# Mutating an antibody Fv against a Dyadobacter receiver domain

The starting design was an antibody Fv set against a Dyadobacter response regulator receiver domain-containing protein. Its heavy chain faced a largely charged surface and the target's C-terminal tail, while its light chain covered a more hydrophobic patch.

Target sequence: MNNNILLIDDDPDDHEIFEFALGLAYPTATCEHSYNCQDAAEKIKKRLFPLPENIFLDFNMPMMELPKCLFAIHEALGVDHADIVILTGFAKADLPNFNAFGVVKVISKPSTIELLAEEIQDVVGYKARA

Starting design: VH: DVQLQESGPSLVKPSQTLSLTCSVTGDSIRHWNLSWIRKFPGNRLEYMGYVDDDGDTFYNPSLKSRISITRDTSKNQYYLDLNSVTTEDTATYYCANLTGSYWGQGTLVTVSA VL: DIVLTQSPATLSVTPGNSVSLSCRASQSVDHALHWYQQKSHESPRLLIKYGKILESGIPSRFRGRGRGTRFRLSINSVETEDFGMYFCQQVMQQPNTFGGGTKLEIK

Here is the predicted structure of the unmutated complex.
Amino acid sequence: MNNNILLIDDDPDDHEIFEFALGLAYPTATCEHSYNCQDAAEKIKKRLFPLPENIFLDFNMPMMELPKCLFAIHEALGVDHADIVILTGFAKADLPNFNAFGVVKVISKPSTIELLAEEIQDVVGYKARA
Amino acid sequence: DVQLQESGPSLVKPSQTLSLTCSVTGDSIRHWNLSWIRKFPGNRLEYMGYVDDDGDTFYNPSLKSRISITRDTSKNQYYLDLNSVTTEDTATYYCANLTGSYWGQGTLVTVSA
Amino acid sequence: DIVLTQSPATLSVTPGNSVSLSCRASQSVDHALHWYQQKSHESPRLLIKYGKILESGIPSRFRGRGRGTRFRLSINSVETEDFGMYFCQQVMQQPNTFGGGTKLEIK
């Protein structure tokens, strides 16, 4: 099974943590990294890597900026599909309805790498119909 | 060849509970997010609510005390319950995935004495 | 709730001509607006998502544009299969809301 993943996060430490958790959950998965939505959208638009099946977005921006980020990703994908998953430090219950923006799942960041690996394993390799 | 299909009674009496089923074929709903939408006579559409892949729900505040959206992943089905209906609840009811790319065919429910 | 006002209510067109349908939001929805077609006795069909992104399988004669509070759906060279109702939907905030629709009919 081909597990092409894109992580969007501006914090280098978060990328390292995610890679470790991904290695526990899916050692054969490939992960591309972007620092922000504009960078991610350009890479997707230009098809600079195999299109991801899952895009994980670490939500660190004001709520009003998230629709702009999601729009840029959808525009770059065009008719192609990827499941967009939000990783956040907020409790899911406290967030607005991101499902309406093409987000298939919102994950509150767990406290350990092992728990993060479990969340990744629950998402990767399955498609939600957002 | 994913398909959604609504089923349930076409006639419900006032004050009763309207209960509908959305059956999904061609895919497992374990990771799906599903919405219920209704269309009133006169072409007005209303978003009723959704259930996500974790089983968490949103209900339109206009319906919150009366609406329940549930699912059974083993049967690959979603359910809508609307309590205490009146003639104003007469509409065509649709299930659709959250992004709107798949819709059921709709079922007309008439609320009448 | 965000109110979507569609205009005109009815648009009569001869096949082969082009049309433009309007959707106005009571407050900014950024790009978070979808367009649907609904023919008689059918379910809604997603045409355009997020203001301008064509849904897979939809003919390229459909084009969306707009941002914020004003959106348009254009149909170049209307075909007989295009007649029916058209609805916009905002997905910026819950509850999501729909416009009242534009009926596209043969002239």

Numbering runs sequentially along each chain, and residues not marked heavy or light belong to the target. All structures and effects on binding were computed rather than measured.

Heavy D52, D53, D54 and D56 gathered around the target's K92 and K105. Heavy D27 paired with R129 and heavy R30 with D122, while heavy CDR3 lay along R129 and A130. The light loops rested on F71, H74, E75, A100 and F101. Each mutant was compared with the template, the best design up to that point.

## Heavy D54S

With heavy D54S present, the binder's hold was predicted to loosen. The CDR2 aspartate had formed salt bridges with K92 and K105, which neutral serine cannot do. The mutant could not be placed reliably, so lost charge was only a likely explanation.

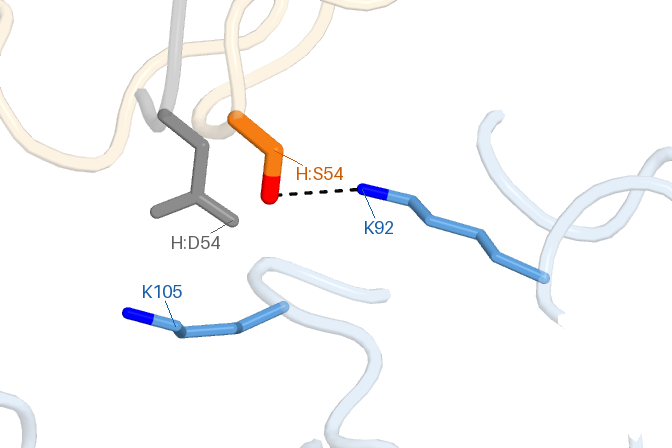
Heavy D54S near target K92 and K105, with the old side chain gray, the new one orange and target residues blue. The close-ups each come from a single predicted structure, whose polar contacts are dashed; the text follows the consensus of the predictions, so the two can differ.

## Heavy D54E

For heavy D54E, predicted affinity went down. Glutamate kept the charge but added a methylene, and again no dependable pose emerged. Together, the two mutants suggested that this lysine-facing site preferred both the charge and the short reach of aspartate.

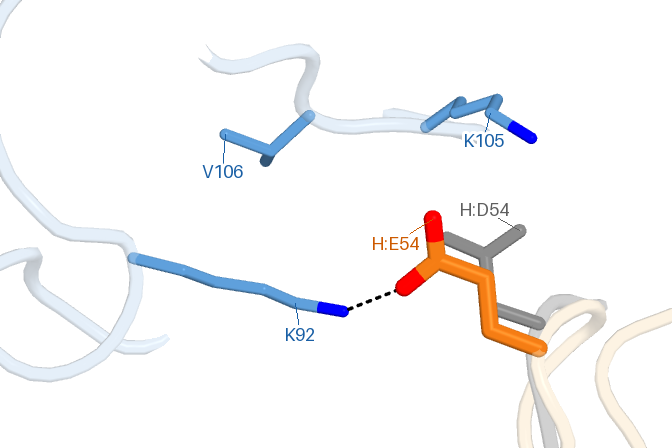
Heavy D54E with target K92, K105 and V106.

## Heavy G100R

The binder carrying heavy G100R far outperformed the template in predicted binding. The CDR3 glycine had made no lasting contact, whereas arginine reached D83 and formed a salt bridge. The pose shifted: heavy D27 exchanged R129 for a hydrogen bond to Y126, heavy W32 left R129, and light A32 met P67. The new charge pair plausibly anchored this arrangement, and the mutant became the template.

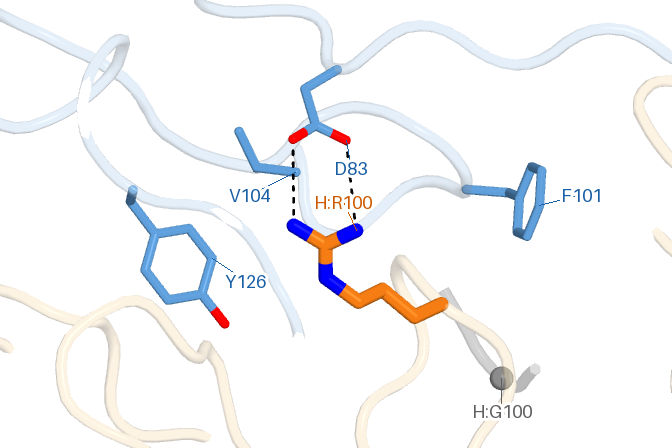
Heavy G100R with target D83, F101, V104 and Y126, the old binder superimposed on the new pose.

## Heavy D54E/L98D

With heavy D54E/L98D, the modelled hold weakened greatly. Heavy D54 had still bridged K92 and K105, while heavy L98 only grazed N99. The mutant's placement was uncertain. D54E had already been unfavorable alone, and the share due to L98D could not be separated.

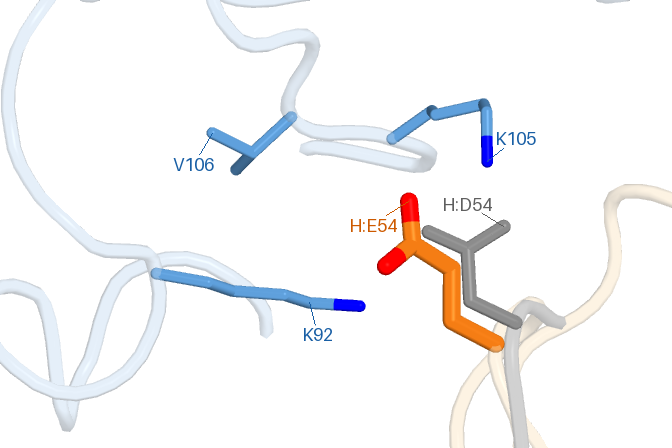
Heavy D54E with target K92, K105 and V106.

## Heavy T99K/R100G

For heavy T99K/R100G, computed affinity fell sharply. Heavy T99 had lain lightly against N99 and G102 through V104, and heavy R100 had paired with D83. No trustworthy pose remained. Losing the arginine was a plausible cause, though the long, charged lysine may also have fitted poorly.

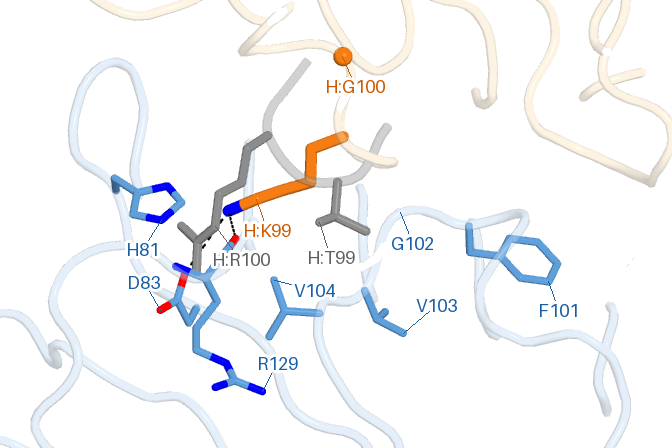
Heavy T99K/R100G with target H81, D83, F101 through V104, and R129.

## Light K52S/M92L

The binder carrying light K52S/M92L far surpassed the template in predicted binding. In CDR2, serine only brushed F71, where lysine had packed. In CDR3, leucine kept methionine's contacts with M64 and P67. Elsewhere, light H34 gained packing and a backbone hydrogen bond with F101, and heavy T99 settled against N99. Less charge beside an aromatic ring or a less flexible hydrophobic side chain might have helped, but neither was tested alone. Both mutations entered the template.

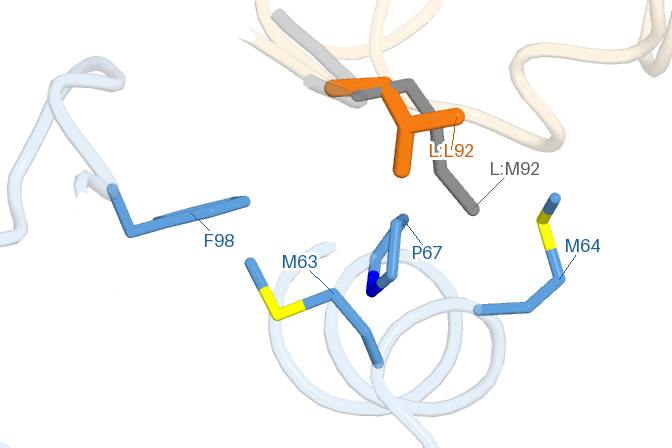
Light M92L with target M63, M64, P67 and F98.

## Light I53Y

With light I53Y present, the predicted hold became much looser. Isoleucine had fitted against F71, H74 and E75 on a target helix. The mutant lacked a reliable pose, suggesting that the larger ring was hard to accommodate there.

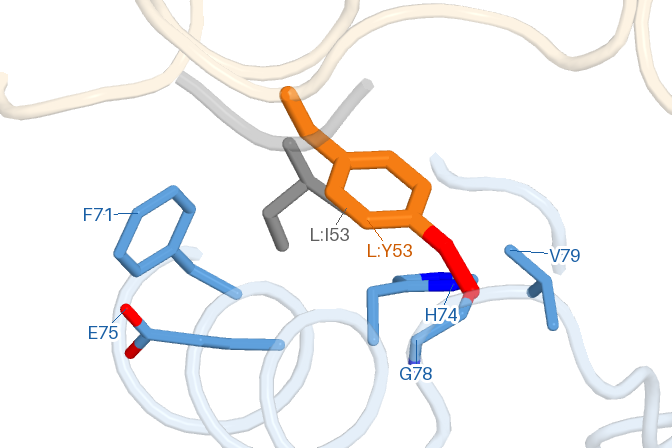
Light I53Y with target F71, H74, E75, G78 and V79.

## Heavy D53S/R100G

For heavy D53S/R100G, predicted affinity dropped steeply. Serine gave up the salt bridge to K105, and glycine gave up the one to D83. The pose shifted, and heavy S35 and Y47 lost their hydrogen bonds to N99. The result fitted the earlier benefit of arginine, but left the serine's own effect unknown.

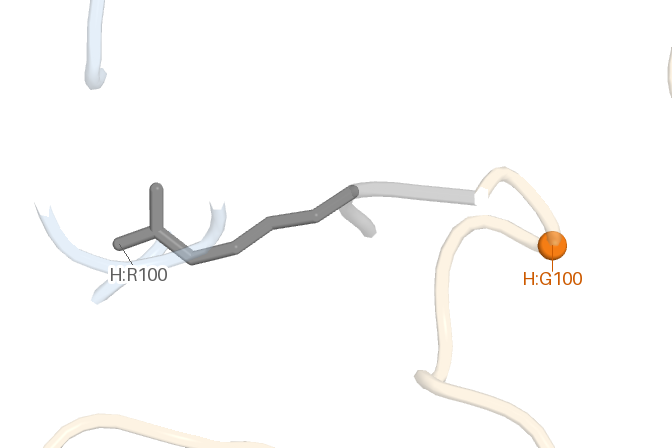
Heavy R100G, with the old binder superimposed on the new pose and no target residue near enough to draw.

## Heavy T99A

The binder carrying heavy T99A roughly matched the template in predicted binding. Alanine packed against V104 instead of N99 and V103, and kept the main-chain hydrogen bond with G102. That bond needs no particular side chain, which may explain the tolerance. The template kept threonine.

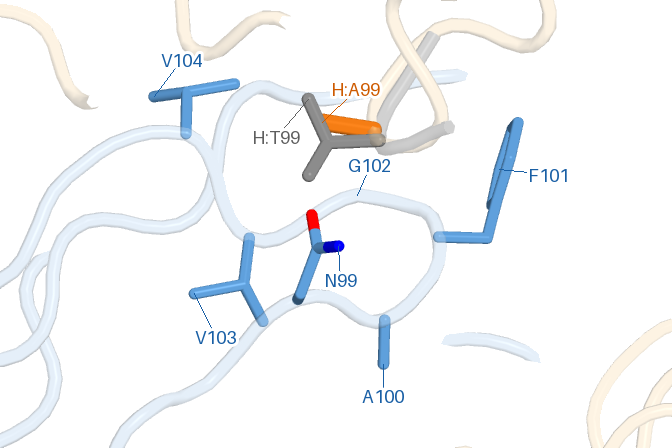
Heavy T99A with target N99 through V104.

## Light S28Y/D30V

With light S28Y/D30V, the modelled hold loosened markedly. In CDR1, tyrosine pressed against M64, which serine had only skimmed. Valine touched M64, P67 and K68 but could not keep aspartate's hydrogen bond to the K68 backbone. Light H34 also let go of F101. The added hydrophobic contact apparently did not repay these losses.

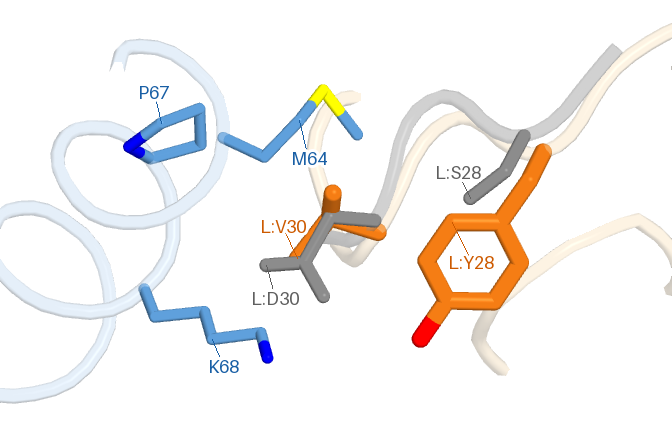
Light S28Y/D30V with target M64, P67 and K68.

## Light V29L/K49R

For light V29L/K49R, computed affinity was far lower. Leucine lost valine's faint contact with P67. At framework position 49, arginine hydrogen-bonded to H74 and the G78 backbone instead of lying against F101 as lysine had. Heavy T99 also lost its backbone bond with G102. Disturbance around F101 and G102 may have outweighed the new bonds, though neither mutation was isolated.

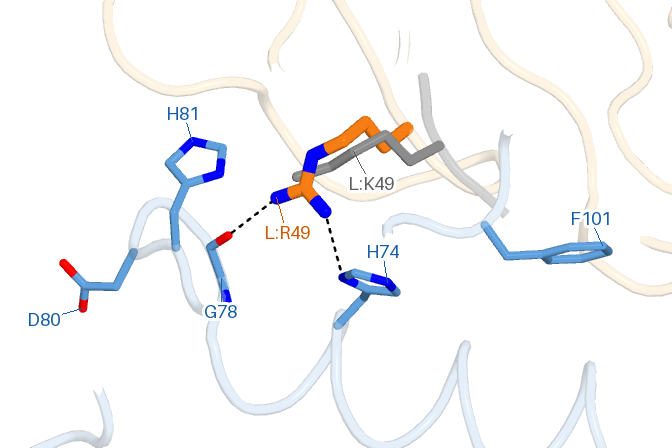
Light K49R with target H74, G78, D80, H81 and F101.

## Light L92F

The binder carrying light L92F fell short of the template in predicted binding. Phenylalanine touched M64 and P67 just as leucine had, but light H34 lost its contacts with F101. The bulkier ring may have nudged the light chain out of position.

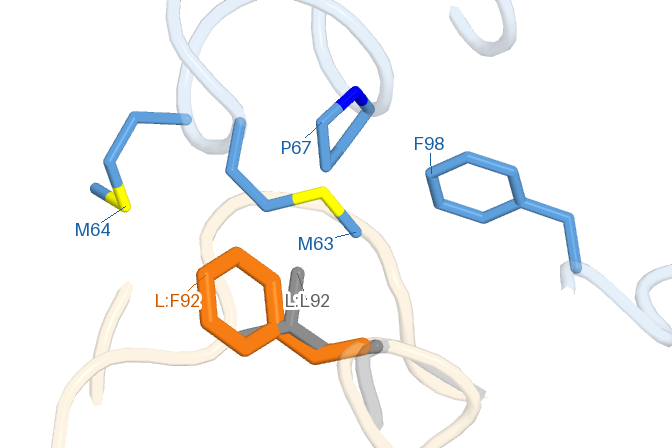
Light L92F with target M63, M64, P67 and F98.

## Heavy S101I, light Q94H

With heavy S101I and light Q94H together, the predicted hold weakened greatly. Isoleucine lost serine's slight contact with F101, while histidine packed against N97 and hydrogen-bonded to it, where glutamine had been marginal. Meanwhile N99 lost its hydrogen bonds from heavy S35 and Y47. Either mutation could have unsettled that polar network.

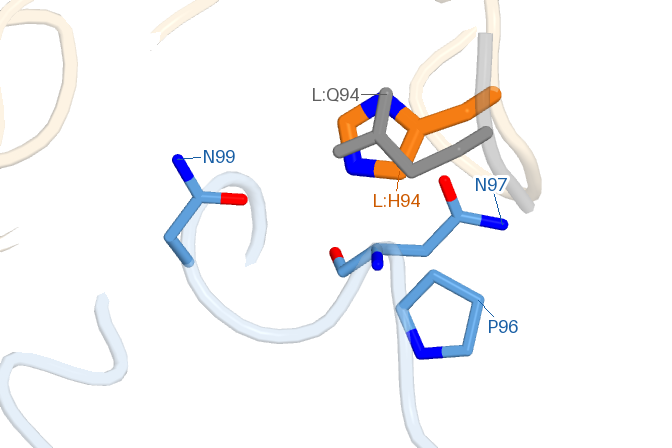
Light Q94H with target P96, N97 and N99.

## Heavy R100I, light I53Y

For heavy R100I with light I53Y, predicted affinity fell far. The pair removed the charge facing D83 and enlarged the side chain facing F71, H74 and E75, and no pose was dependable. Since light I53Y alone had been very unfavorable, this revealed little about heavy R100I.

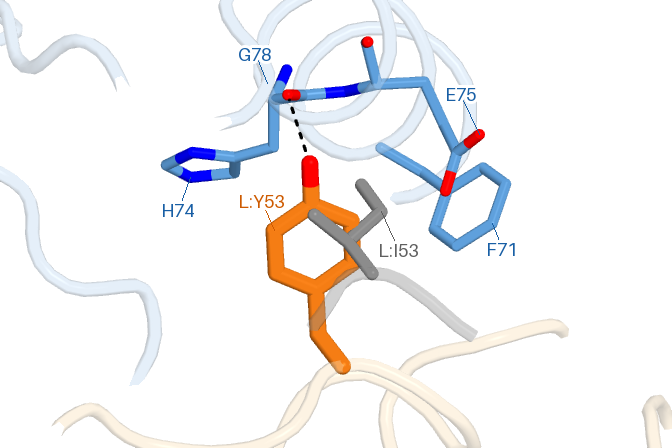
Light I53Y with target F71, H74, E75 and G78.

## Light Y50K/I53L

The binder carrying light Y50K/I53L trailed the template badly in predicted binding. Tyrosine had covered L70, F71 and H74 and hydrogen-bonded to the F101 backbone, with isoleucine packed beside it. The mutant could not be positioned with confidence. A charge on this hydrophobic patch was a plausible cause, but leucine's different branching could also have mattered.

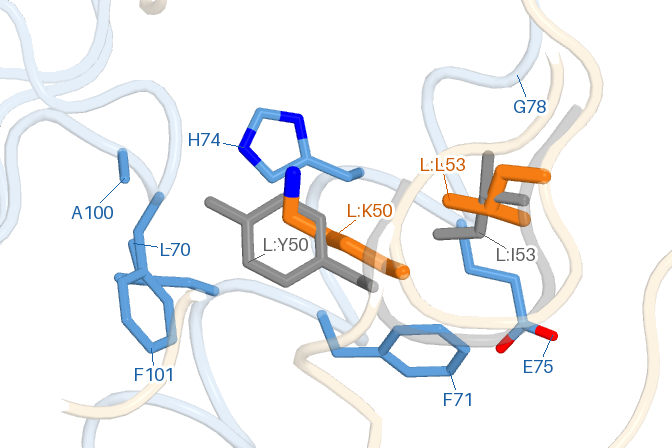
Light Y50K/I53L with target L70, F71, H74, E75, G78, A100 and F101.

## Light H34I/V91Y

With light H34I/V91Y, the computed hold loosened. Isoleucine reproduced neither histidine's packing on F101 nor its backbone hydrogen bond, while tyrosine touched A100 as valine had. Light D30 lost its bond to K68, and light A32 left P67. Once again, a decline accompanied lost contact between light position 34 and F101, although the mutations' separate effects were unknown.

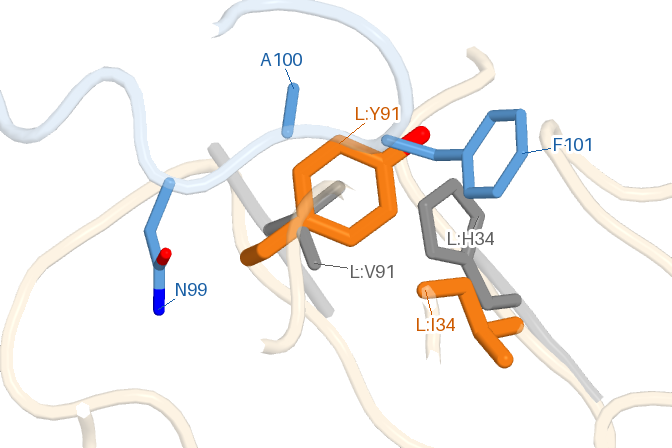
Light H34I/V91Y with target N99, A100 and F101.

## Heavy R30K/D53T

For heavy R30K/D53T, predicted affinity went up. Lysine only grazed D122 and threonine only grazed V104 and K105, so the salt bridges at these positions disappeared, as did that between heavy D54 and K105. Heavy D27 gained packing on Y126, heavy Y50 gained packing on N99, and light E55 hydrogen-bonded to H81. The contacts did not clearly explain the improvement. Both mutations were carried forward.

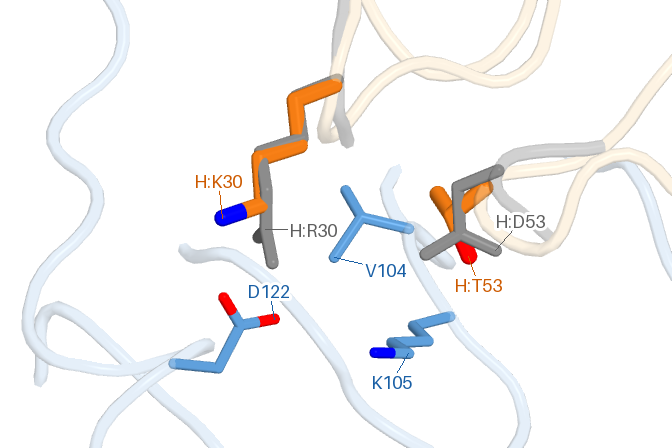
Heavy R30K/D53T with target V104, K105 and D122.

## What the target wants from a binder

The best design combined heavy R30K/D53T/G100R with light K52S/M92L. It had a confidently modelled interface and was predicted to bind far better than the starting design.

Final design: VH: DVQLQESGPSLVKPSQTLSLTCSVTGDSIKHWNLSWIRKFPGNRLEYMGYVDTDGDTFYNPSLKSRISITRDTSKNQYYLDLNSVTTEDTATYYCANLTRSYWGQGTLVTVSA VL: DIVLTQSPATLSVTPGNSVSLSCRASQSVDHALHWYQQKSHESPRLLIKYGSILESGIPSRFRGRGRGTRFRLSINSVETEDFGMYFCQQVLQQPNTFGGGTKLEIK

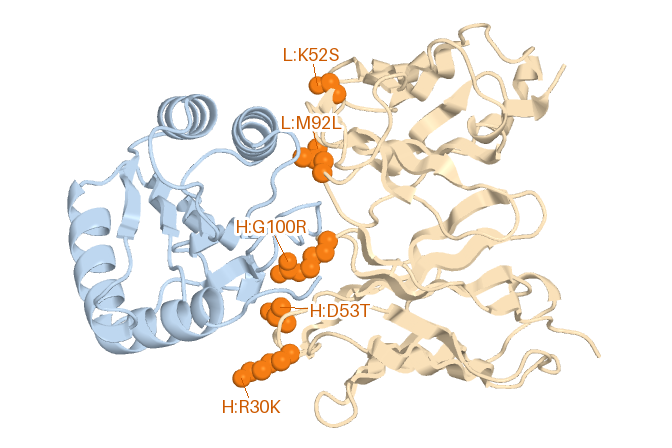
The whole final complex, with the target pale blue, the binder pale orange and side chains that differ from the start as orange spheres.

The predictions favored arginine at heavy 100, facing D83, and aspartate at heavy 54, joining heavy D52 and D56 around K92. Salt bridges to K105 and D122 appeared dispensable, and heavy 99 accepted threonine or alanine.

On the light chain, they favored isoleucine at 53 against the F71 helix and leucine at 92 against M64 and P67, the latter gained together with serine at 52. Evidence from paired mutations, and therefore less certain, supported keeping light Y50 on the hydrophobic patch, light H34 and K49 on F101, light D30 at the K68 backbone, and the hydrogen bonds from heavy S35 and Y47 to N99.

The predictions disfavored serine or glutamate at heavy 54, reverting heavy 100 to glycine, and aromatic rings at light 53 or 92. New local contacts were generally a poor trade when the surrounding contacts with N99 or F101 were lost.